# Designing a minibinder against a Mur ligase domain

The target is a Mur ligase C-terminal domain-containing protein from Verrucomicrobiota.

Target sequence: MAECRPAPMRMQVWTAKGVRVLDDAYNANADSMVAALETLKEFPCAGRRVAVLGDMAELGPHSAEAHAEVGRRAAELRVDHLFAVGKMAGVMGAAARAAGLMIVIELGEVETAANALKRFVGPGDVVLIKASRASRLERVSEVLRDENSKK

Starting binder: EEEEEEELLDKLEKLADIIREIRRNGKITPDMRRRLMRILRSFPGADPEVYEEDGRGYLRFYGEGMNITFGLRARTLLEEIREIIREANQ

Modelled complex:
């Protein structure tokens, strides 16, 4: 079903333990983050829509405004939960709350986020993972793919 | 024993459900108050607080390296939830 959609060319879509992951290890800026959130909103989802968003790098003096815009848009696009990870998590989270997102989780470290997500998500959930490459947010993807770590 | 609390996140989801219910109802009934108080008491060491910033109310937890916040809409609900938290801490 989803394989025929003209999604962003670099977004990777896979499934682990019934969780659908929109893995978008692509250049991260406000526009690309918003486009990914729009994809999350429209993606078939039986459970919860979860956005795991990390820092956008190399934005200079516009960094706070860009992270705030992404947080606001996550709320406007009706994600169920925002996991804001990294140094700008507070800025992104505050904007999402101000725009009406009820549940926001802010984390400073990627490993903490990976462990939390592994326990939080379940069958039917759709998870967007996106940040600049320097954030190393792919660690979340790695943990979600690892089904044998506990057995 | 393996009861290790199904983690802070599981309790958080239950809290989200009751808060959504309260927001939908527009008022906190005595039953909702008891359920909310029970959930809040189940977070030992999480230090739940209600605070305002820029005219907006929030319920905040810190636990397991996470800063978790819930947006609280109406000022009436904010004040009432603050009272419930105070009672739960007694």
């Amino acid at each position: 079903m989803a394989e025929c959609r003209p999604a962003p060319m670099r977004m990777q879509v896979w499934t682990a333990k019934g969780v659908r992951v929109l893995d978008d290890a692509y250049n991260a800026n406000a526009d690309s983050m918003v486009a990914a959130l729009e994809t999350l909103k429209e993606f078939p989802c039986a459970g919860r829509r979860v956005a795991v968003l990390g820092d956008m790098a190399e934005l200079g003096p516009h960094s706070a405004e860009a992270h705030a815009e992404v947080g606001r848009r996550a709320a406007e696009l009706r994600v169920d939960h925002l996991f804001a990870v990294g140094k700008m998590a507070g800025v992104m989270g505050a904007a999402a709350r101000a725009a009406g997102l009820m549940i926001v989780i802010e984390l400073g470290e990627v490993e903490t986020a990976a462990n939390a997500l592994k326990r939080f998500v379940g069958p039917g959930d759709v998870v967007l993972i996106k940040a600049s490459r320097a954030s190393r947010l792919e660690r979340v993807s790695e943990v979600l793919r690892d089904e044998n770590s506990k057995k | 024993e393996e009861e290790e609390e199904e983690e802070l996140l599981d309790k958080l989801e239950k809290l989200a459900d009751i808060i959504r219910e309260i927001r939908r109802n527009g008022k906190i009934t005595p039953d909702m108050r008891r359920r909310l108080m029970r959930i809040l008491r189940s977070f030992p060491g999480a230090d739940p607080e209600v605070y305002e910033e820029d005219g907006r109310g929030y319920l905040r937890f810190y636990g397991e390296g996470m800063n978790i916040t819930f947006g609280l809409r109406a000022r009436t609900l904010l004040e009432e939830i603050r009272e419930i938290i105070r009672e739960a801490n007694q």

Every structure and binding effect described here was predicted by computer, and none was measured.

## 1. E2R

The first variant reversed the charge of binder E2, a loop residue with no lasting contact with the target. In silico, E2R left affinity about the same, so the starting design stayed. The arginine found no steady partner either, which probably explains why its charge mattered so little.

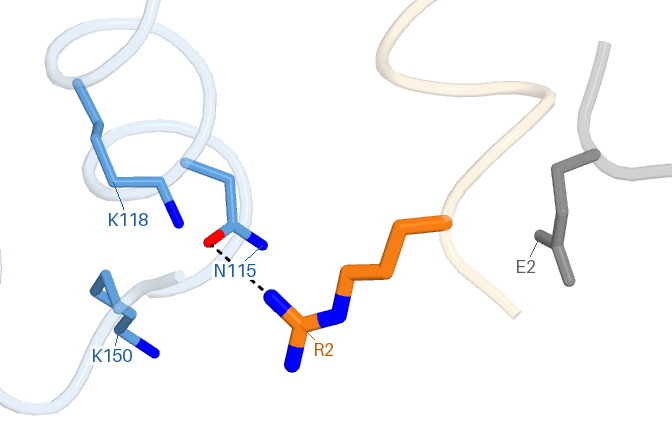
E2R near target N115, K118 and K150, with the old binder overlaid on the new pose, the old side chain gray, the new one orange and target residues blue. In every panel, a dashed line is a polar contact in that particular model; the text counts only contacts that most of the models share.

## 2. R23N

Binder R23, in the first helix, rested against target M102, and R23N shortened it. The model said the interface was about as strong as before, and the change was not kept. Asparagine only grazed M102, and binder I19 and R20 lost their hold on it too. New hydrogen bonds from binder Y58 and T69 to the target backbone may have compensated.

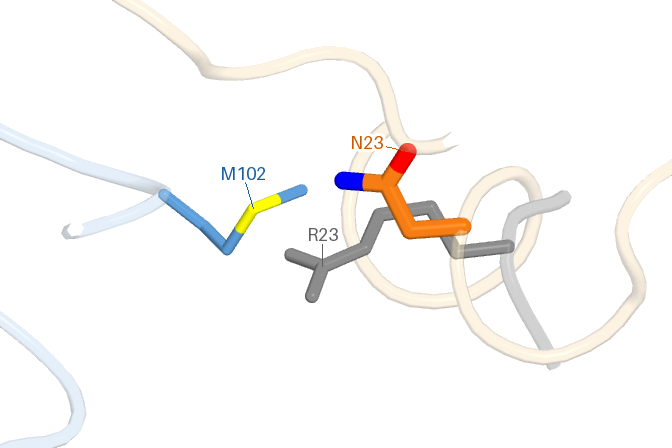
R23N beside target M102, with the old binder overlaid on the new pose.

## 3. R73S

R73S put a small serine in the binder's third strand, replacing an arginine that had no regular partner on the target. The predicted call was no difference, and the starting design remained. Serine made no steady contact either, suggesting that this side chain contributed little.

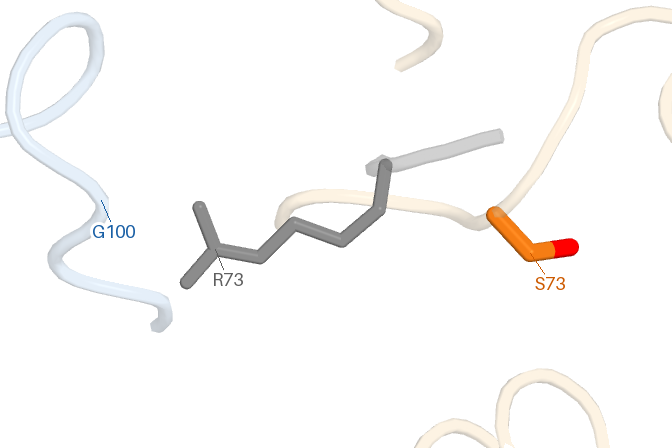
R73S near target G100.

## 4. R23N and D54A

This variant again shortened binder R23, which lay against target M102, and added D54A at a loop position with no stable target contact. In silico, the pair made little difference to affinity and was set aside. As before, N23 only brushed M102, binder I19 and R20 lost contact with it, and binder Y58 gained a hydrogen bond to the backbone of target R97. A54 stayed out of the interface and apparently added little.

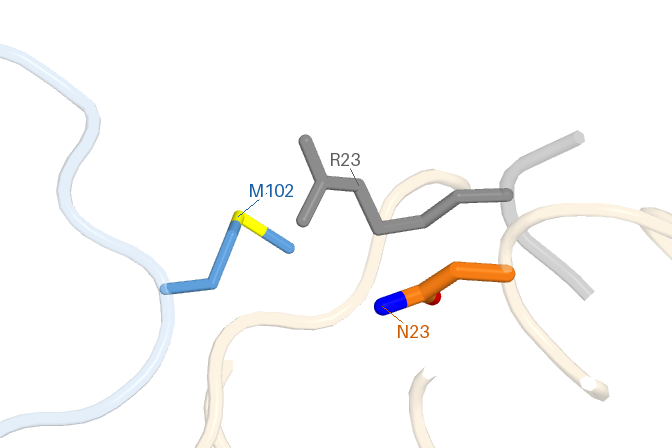
R23N beside target M102.

## 5. E13S and G71A

Binder E13, in the first helix, formed a salt bridge with target R48, while G71, in the third strand, shared a backbone hydrogen bond with target M102. They became serine and alanine. The model put the interface at about the same strength, so neither change was kept.

S13 hardly reached R48, and binder E64 lost its salt bridge with target R119. A71 kept the backbone bond and added packing against M102. A gain may have offset a loss, but this variant could not separate the two.

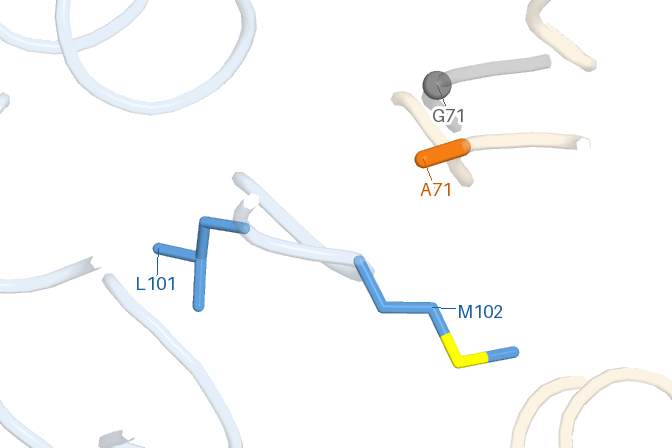
G71A next to target L101 and M102.

## 6. G71N

G71N on its own gave an asparagine side chain to the glycine whose backbone paired with target M102. The predicted call was far better, and this became the best design so far.

N71 preserved the backbone bond and nestled against M102. Binder Y58 and T69 also gained hydrogen bonds to the backbone of target R97 and V104, respectively. Glycine is very flexible, so replacing it may have steadied the strand while adding contact surface. Alanine had also touched M102, however, so either asparagine offered something more or E13S had masked alanine's benefit.

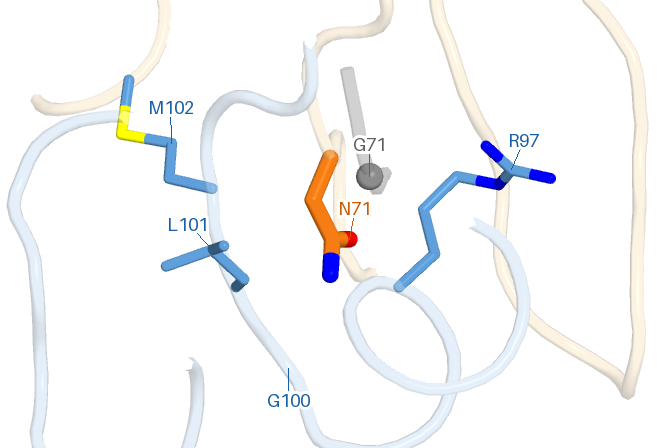
G71N among target R97, G100, L101 and M102.

## 7. R20I

Binder R20 leaned on target M102 from the first helix, and R20I exchanged it for a branched hydrophobic residue. In silico, affinity fell, and the change was dropped.

Isoleucine scarcely reached M102, and binder T69 lost a hydrogen bond to the backbone of target V104. Gains elsewhere, including binder A16 against target I103, evidently did not make up for this. Arginine's long, flexible carbon chain may reach the methionine more easily than a compact side chain can.

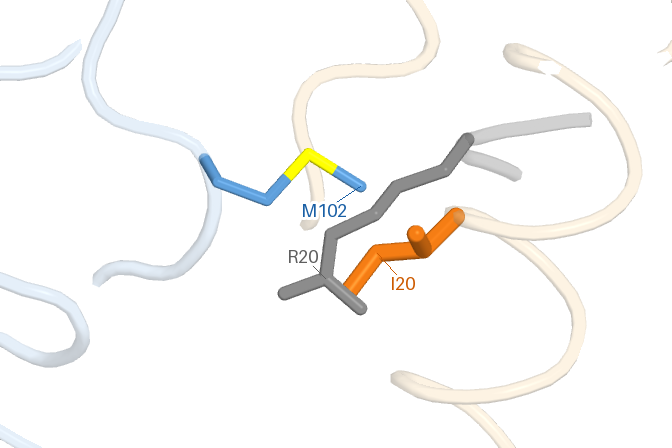
R20I beside target M102.

## 8. M66Q

In the third strand, binder M66 covered a hydrophobic patch formed by target I105, L107 and A116. M66Q substituted a polar side chain of similar length. The model said this greatly weakened the interface, so methionine stayed.

Glutamine held on to L107 alone. Binder Y58 and T69 lost their recently gained hydrogen bonds, although N71 found one to the backbone of target R97. The likely problem was placing an amide, which needs hydrogen-bond partners, against a greasy surface.

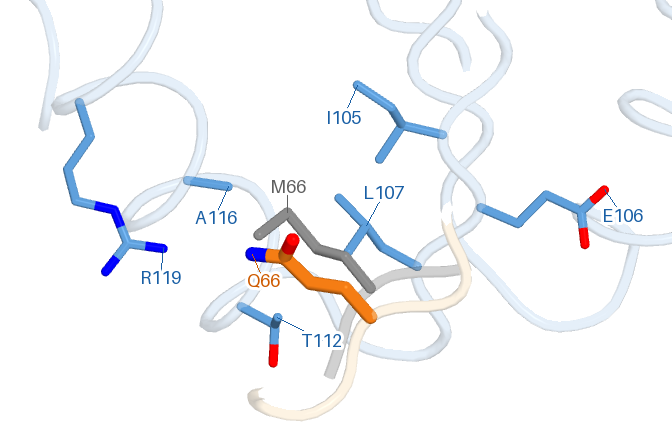
M66Q with target I105, L107, A116 and their neighbors.

## 9. E4R

E4R reversed a charge in the binder's N-terminal loop, where the glutamate had no persistent target contact. The predicted call was better, and E4R joined G71N in the best design so far. R4 had no steady partner either, and binder Y58 lost its hydrogen bond to the backbone of target R97. The contacts do not explain this gain.

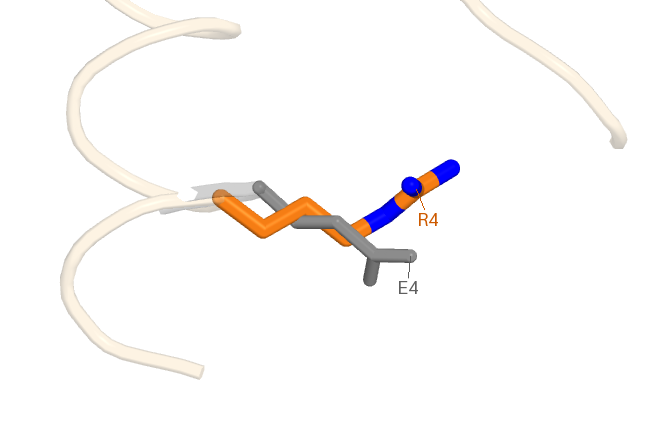
E4R, with no target residue near enough to be drawn.

## 10. T69D

Binder T69, in the third strand, lay against target R97 and was hydrogen-bonded to the backbone of target V104 through both its own backbone and its hydroxyl. T69D made it acidic. In silico, affinity dropped sharply, and threonine was retained.

Aspartate kept the backbone pairing and even formed a salt bridge with R97. But the hydroxyl's bond was gone, and the new negative charge sat close to target E106. Binder R60 also came near the like-charged R97, and binder E13 lost a hydrogen bond to target H81. Together, these costs probably outweighed the salt bridge.

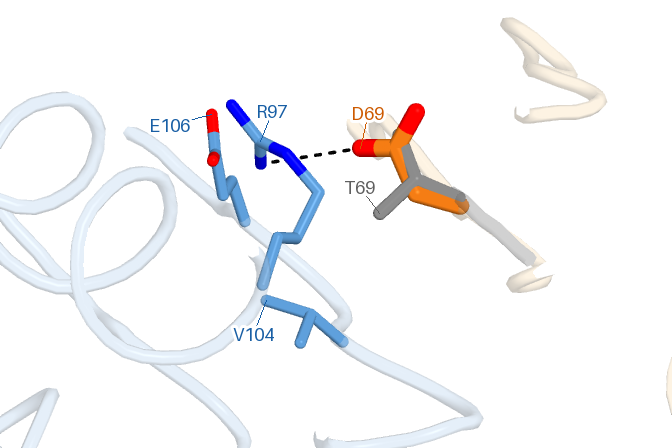
T69D among target R97, V104 and E106.

## 11. R56Y

Binder R56, in the second strand, touched target A98 and hydrogen-bonded to its backbone. R56Y installed an aromatic ring there. The model said the interface weakened, and the change was left behind.

Tyrosine only skimmed target R97, A98 and G100. Binder Y58 regained its bond to the R97 backbone, while binder L9 lost contact with target F120. A rigid ring probably could not reproduce arginine's reach and hydrogen bonding.

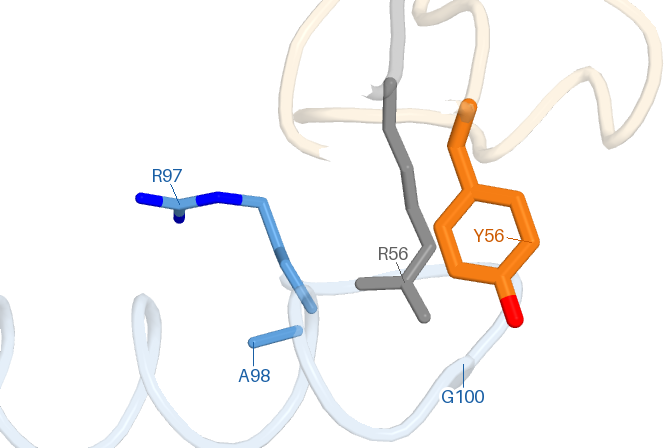
R56Y near target R97, A98 and G100.

## 12. T69A

T69A trimmed the binder threonine that touched target R97 and bonded to V104, leaving only a methyl group. The predicted call was far worse, so T69 stayed again.

Alanine kept the backbone pairing with V104 but lost both the hydroxyl's bond and the R97 contact. Since a neutral replacement also fared badly, charge repulsion could not be the whole story here. Aspartate and alanine both lack threonine's hydroxyl and its strand-favoring branched shape, and either feature may matter.

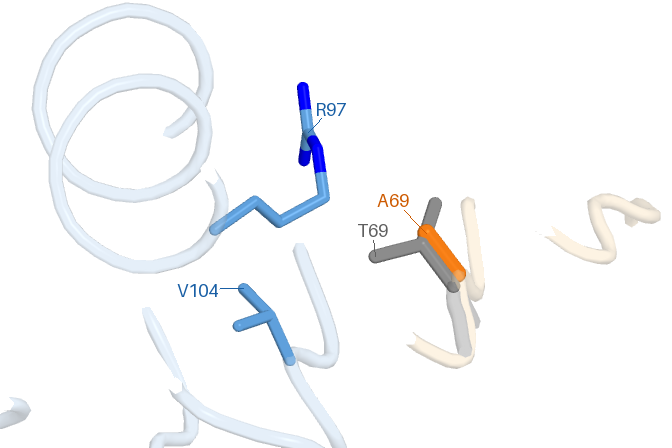
T69A beside target R97 and V104.

## 13. E5L and R20V

Binder E5, in the N-terminal loop, made glancing contact with target R119, and R20 rested on target M102. They became leucine and valine. In silico, the pair lowered affinity, and neither was carried forward.

L5 settled against target N115 and A116, V20 still touched M102, and binder E6 gained a salt bridge with R119. However, binder L9 lost target F120, and binder E13 lost its bond to target H81. Those losses may have been decisive. The earlier R20I result casts suspicion on R20V, but neither change was tested alone.

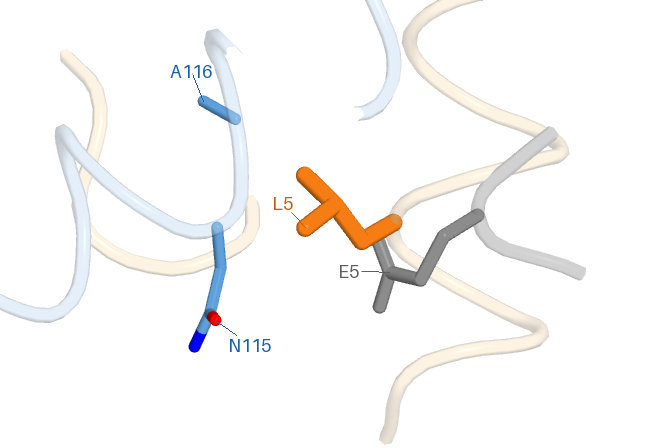
E5L beside target N115 and A116, with the old binder overlaid on the new pose.

## 14. N67E

Binder N67, in the third strand, paired backbone to backbone with target E106, and N67E gave it a negative charge. The model said the interface held about level, and the best design so far was unchanged. E67 kept the backbone bond despite sitting near the like charge of E106. This position seemed to work mainly through its backbone.

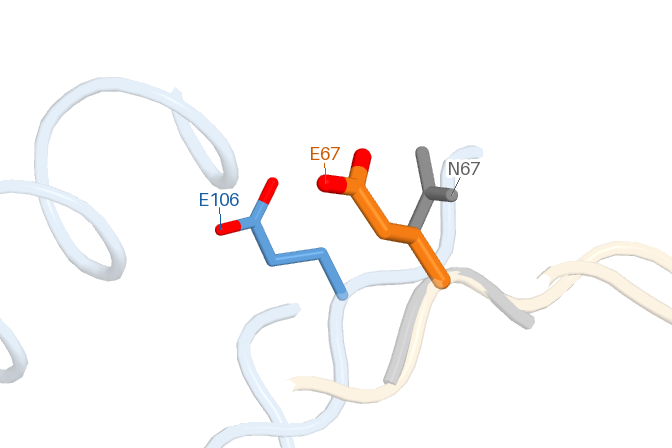
N67E next to target E106.

## 15. N25E and M66L

N25E altered a first-helix residue with no consistent target contact, while M66L replaced the binder methionine that now lay against target I105 and L107. The predicted call was better, and both changes entered the best design so far.

E25 remained without a steady partner. L66 packed against L107 only, and binder L12 gained contact with target I103. Glutamine had also touched only L107, so keeping position 66 hydrophobic may matter more than how far it reaches. Still, the gain belongs to the pair, since neither change was isolated.

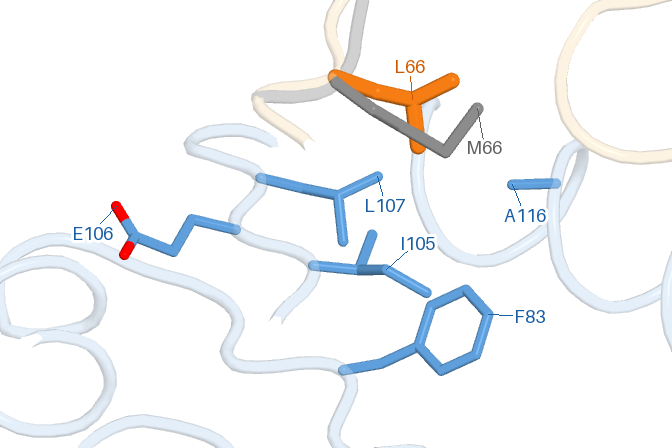
M66L with target F83, I105, E106, L107 and A116.

## 16. D17N

D17N removed the charge from a first-helix aspartate that had no lasting contact with the target. In silico, affinity declined, and the change was discarded. N17 made no steady contact either, so the contacts offer no explanation.

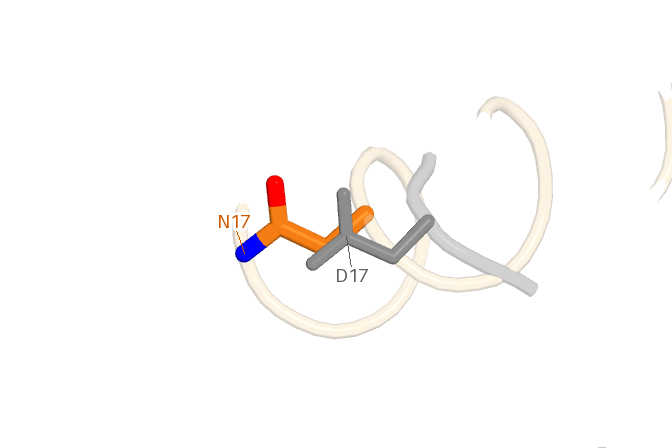
D17N, with no target residue close enough to show.

## The final design

The best design overall was variant 15, carrying E4R, N25E, M66L and G71N. It was predicted to be far better than the starting binder, and its interface was modeled with confidence.

Final binder: EEEREEELLDKLEKLADIIREIRREGKITPDMRRRLMRILRSFPGADPEVYEEDGRGYLRFYGEGLNITFNLRARTLLEEIREIIREANQ

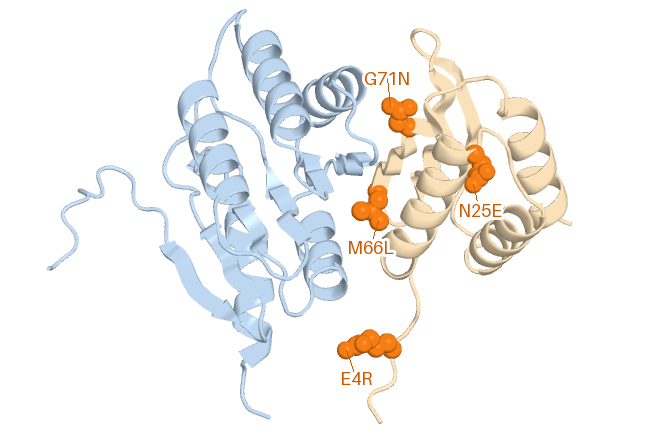
The whole final complex, with the target pale blue, the binder pale orange and the side chains that differ from the start as orange spheres.

## What this target wants from a binder

The predictions favor a binder strand that pairs with the target's backbone, joining binder positions 67, 69 and 71 to target E106, V104 and M102. Along it, they favor asparagine over glycine at 71, threonine at 69 and a hydrophobic residue such as leucine or methionine at 66. Binder I68 and F70 covered target I105 and I103, though neither was varied.

The first helix supplies much of the remaining interface. In the final model, binder L9 and L12 met a largely hydrophobic surface around target F120, and binder I19, R20 and R23 gathered around target M102. Acidic residues paired with target arginines: binder E13 with R48, and binder D10 and the loop residue E7 with R119. The predictions favor keeping arginine at binder positions 20 and 56, while 23, 67 and 73 tolerated the replacements tried.

The changes they most disfavor are polar glutamine at binder position 66 and aspartate or alanine at 69, followed by isoleucine at 20 and tyrosine at 56. They also favor arginine at 4 and aspartate at 17, so even positions with no steady target contact deserve a check before being treated as free to change.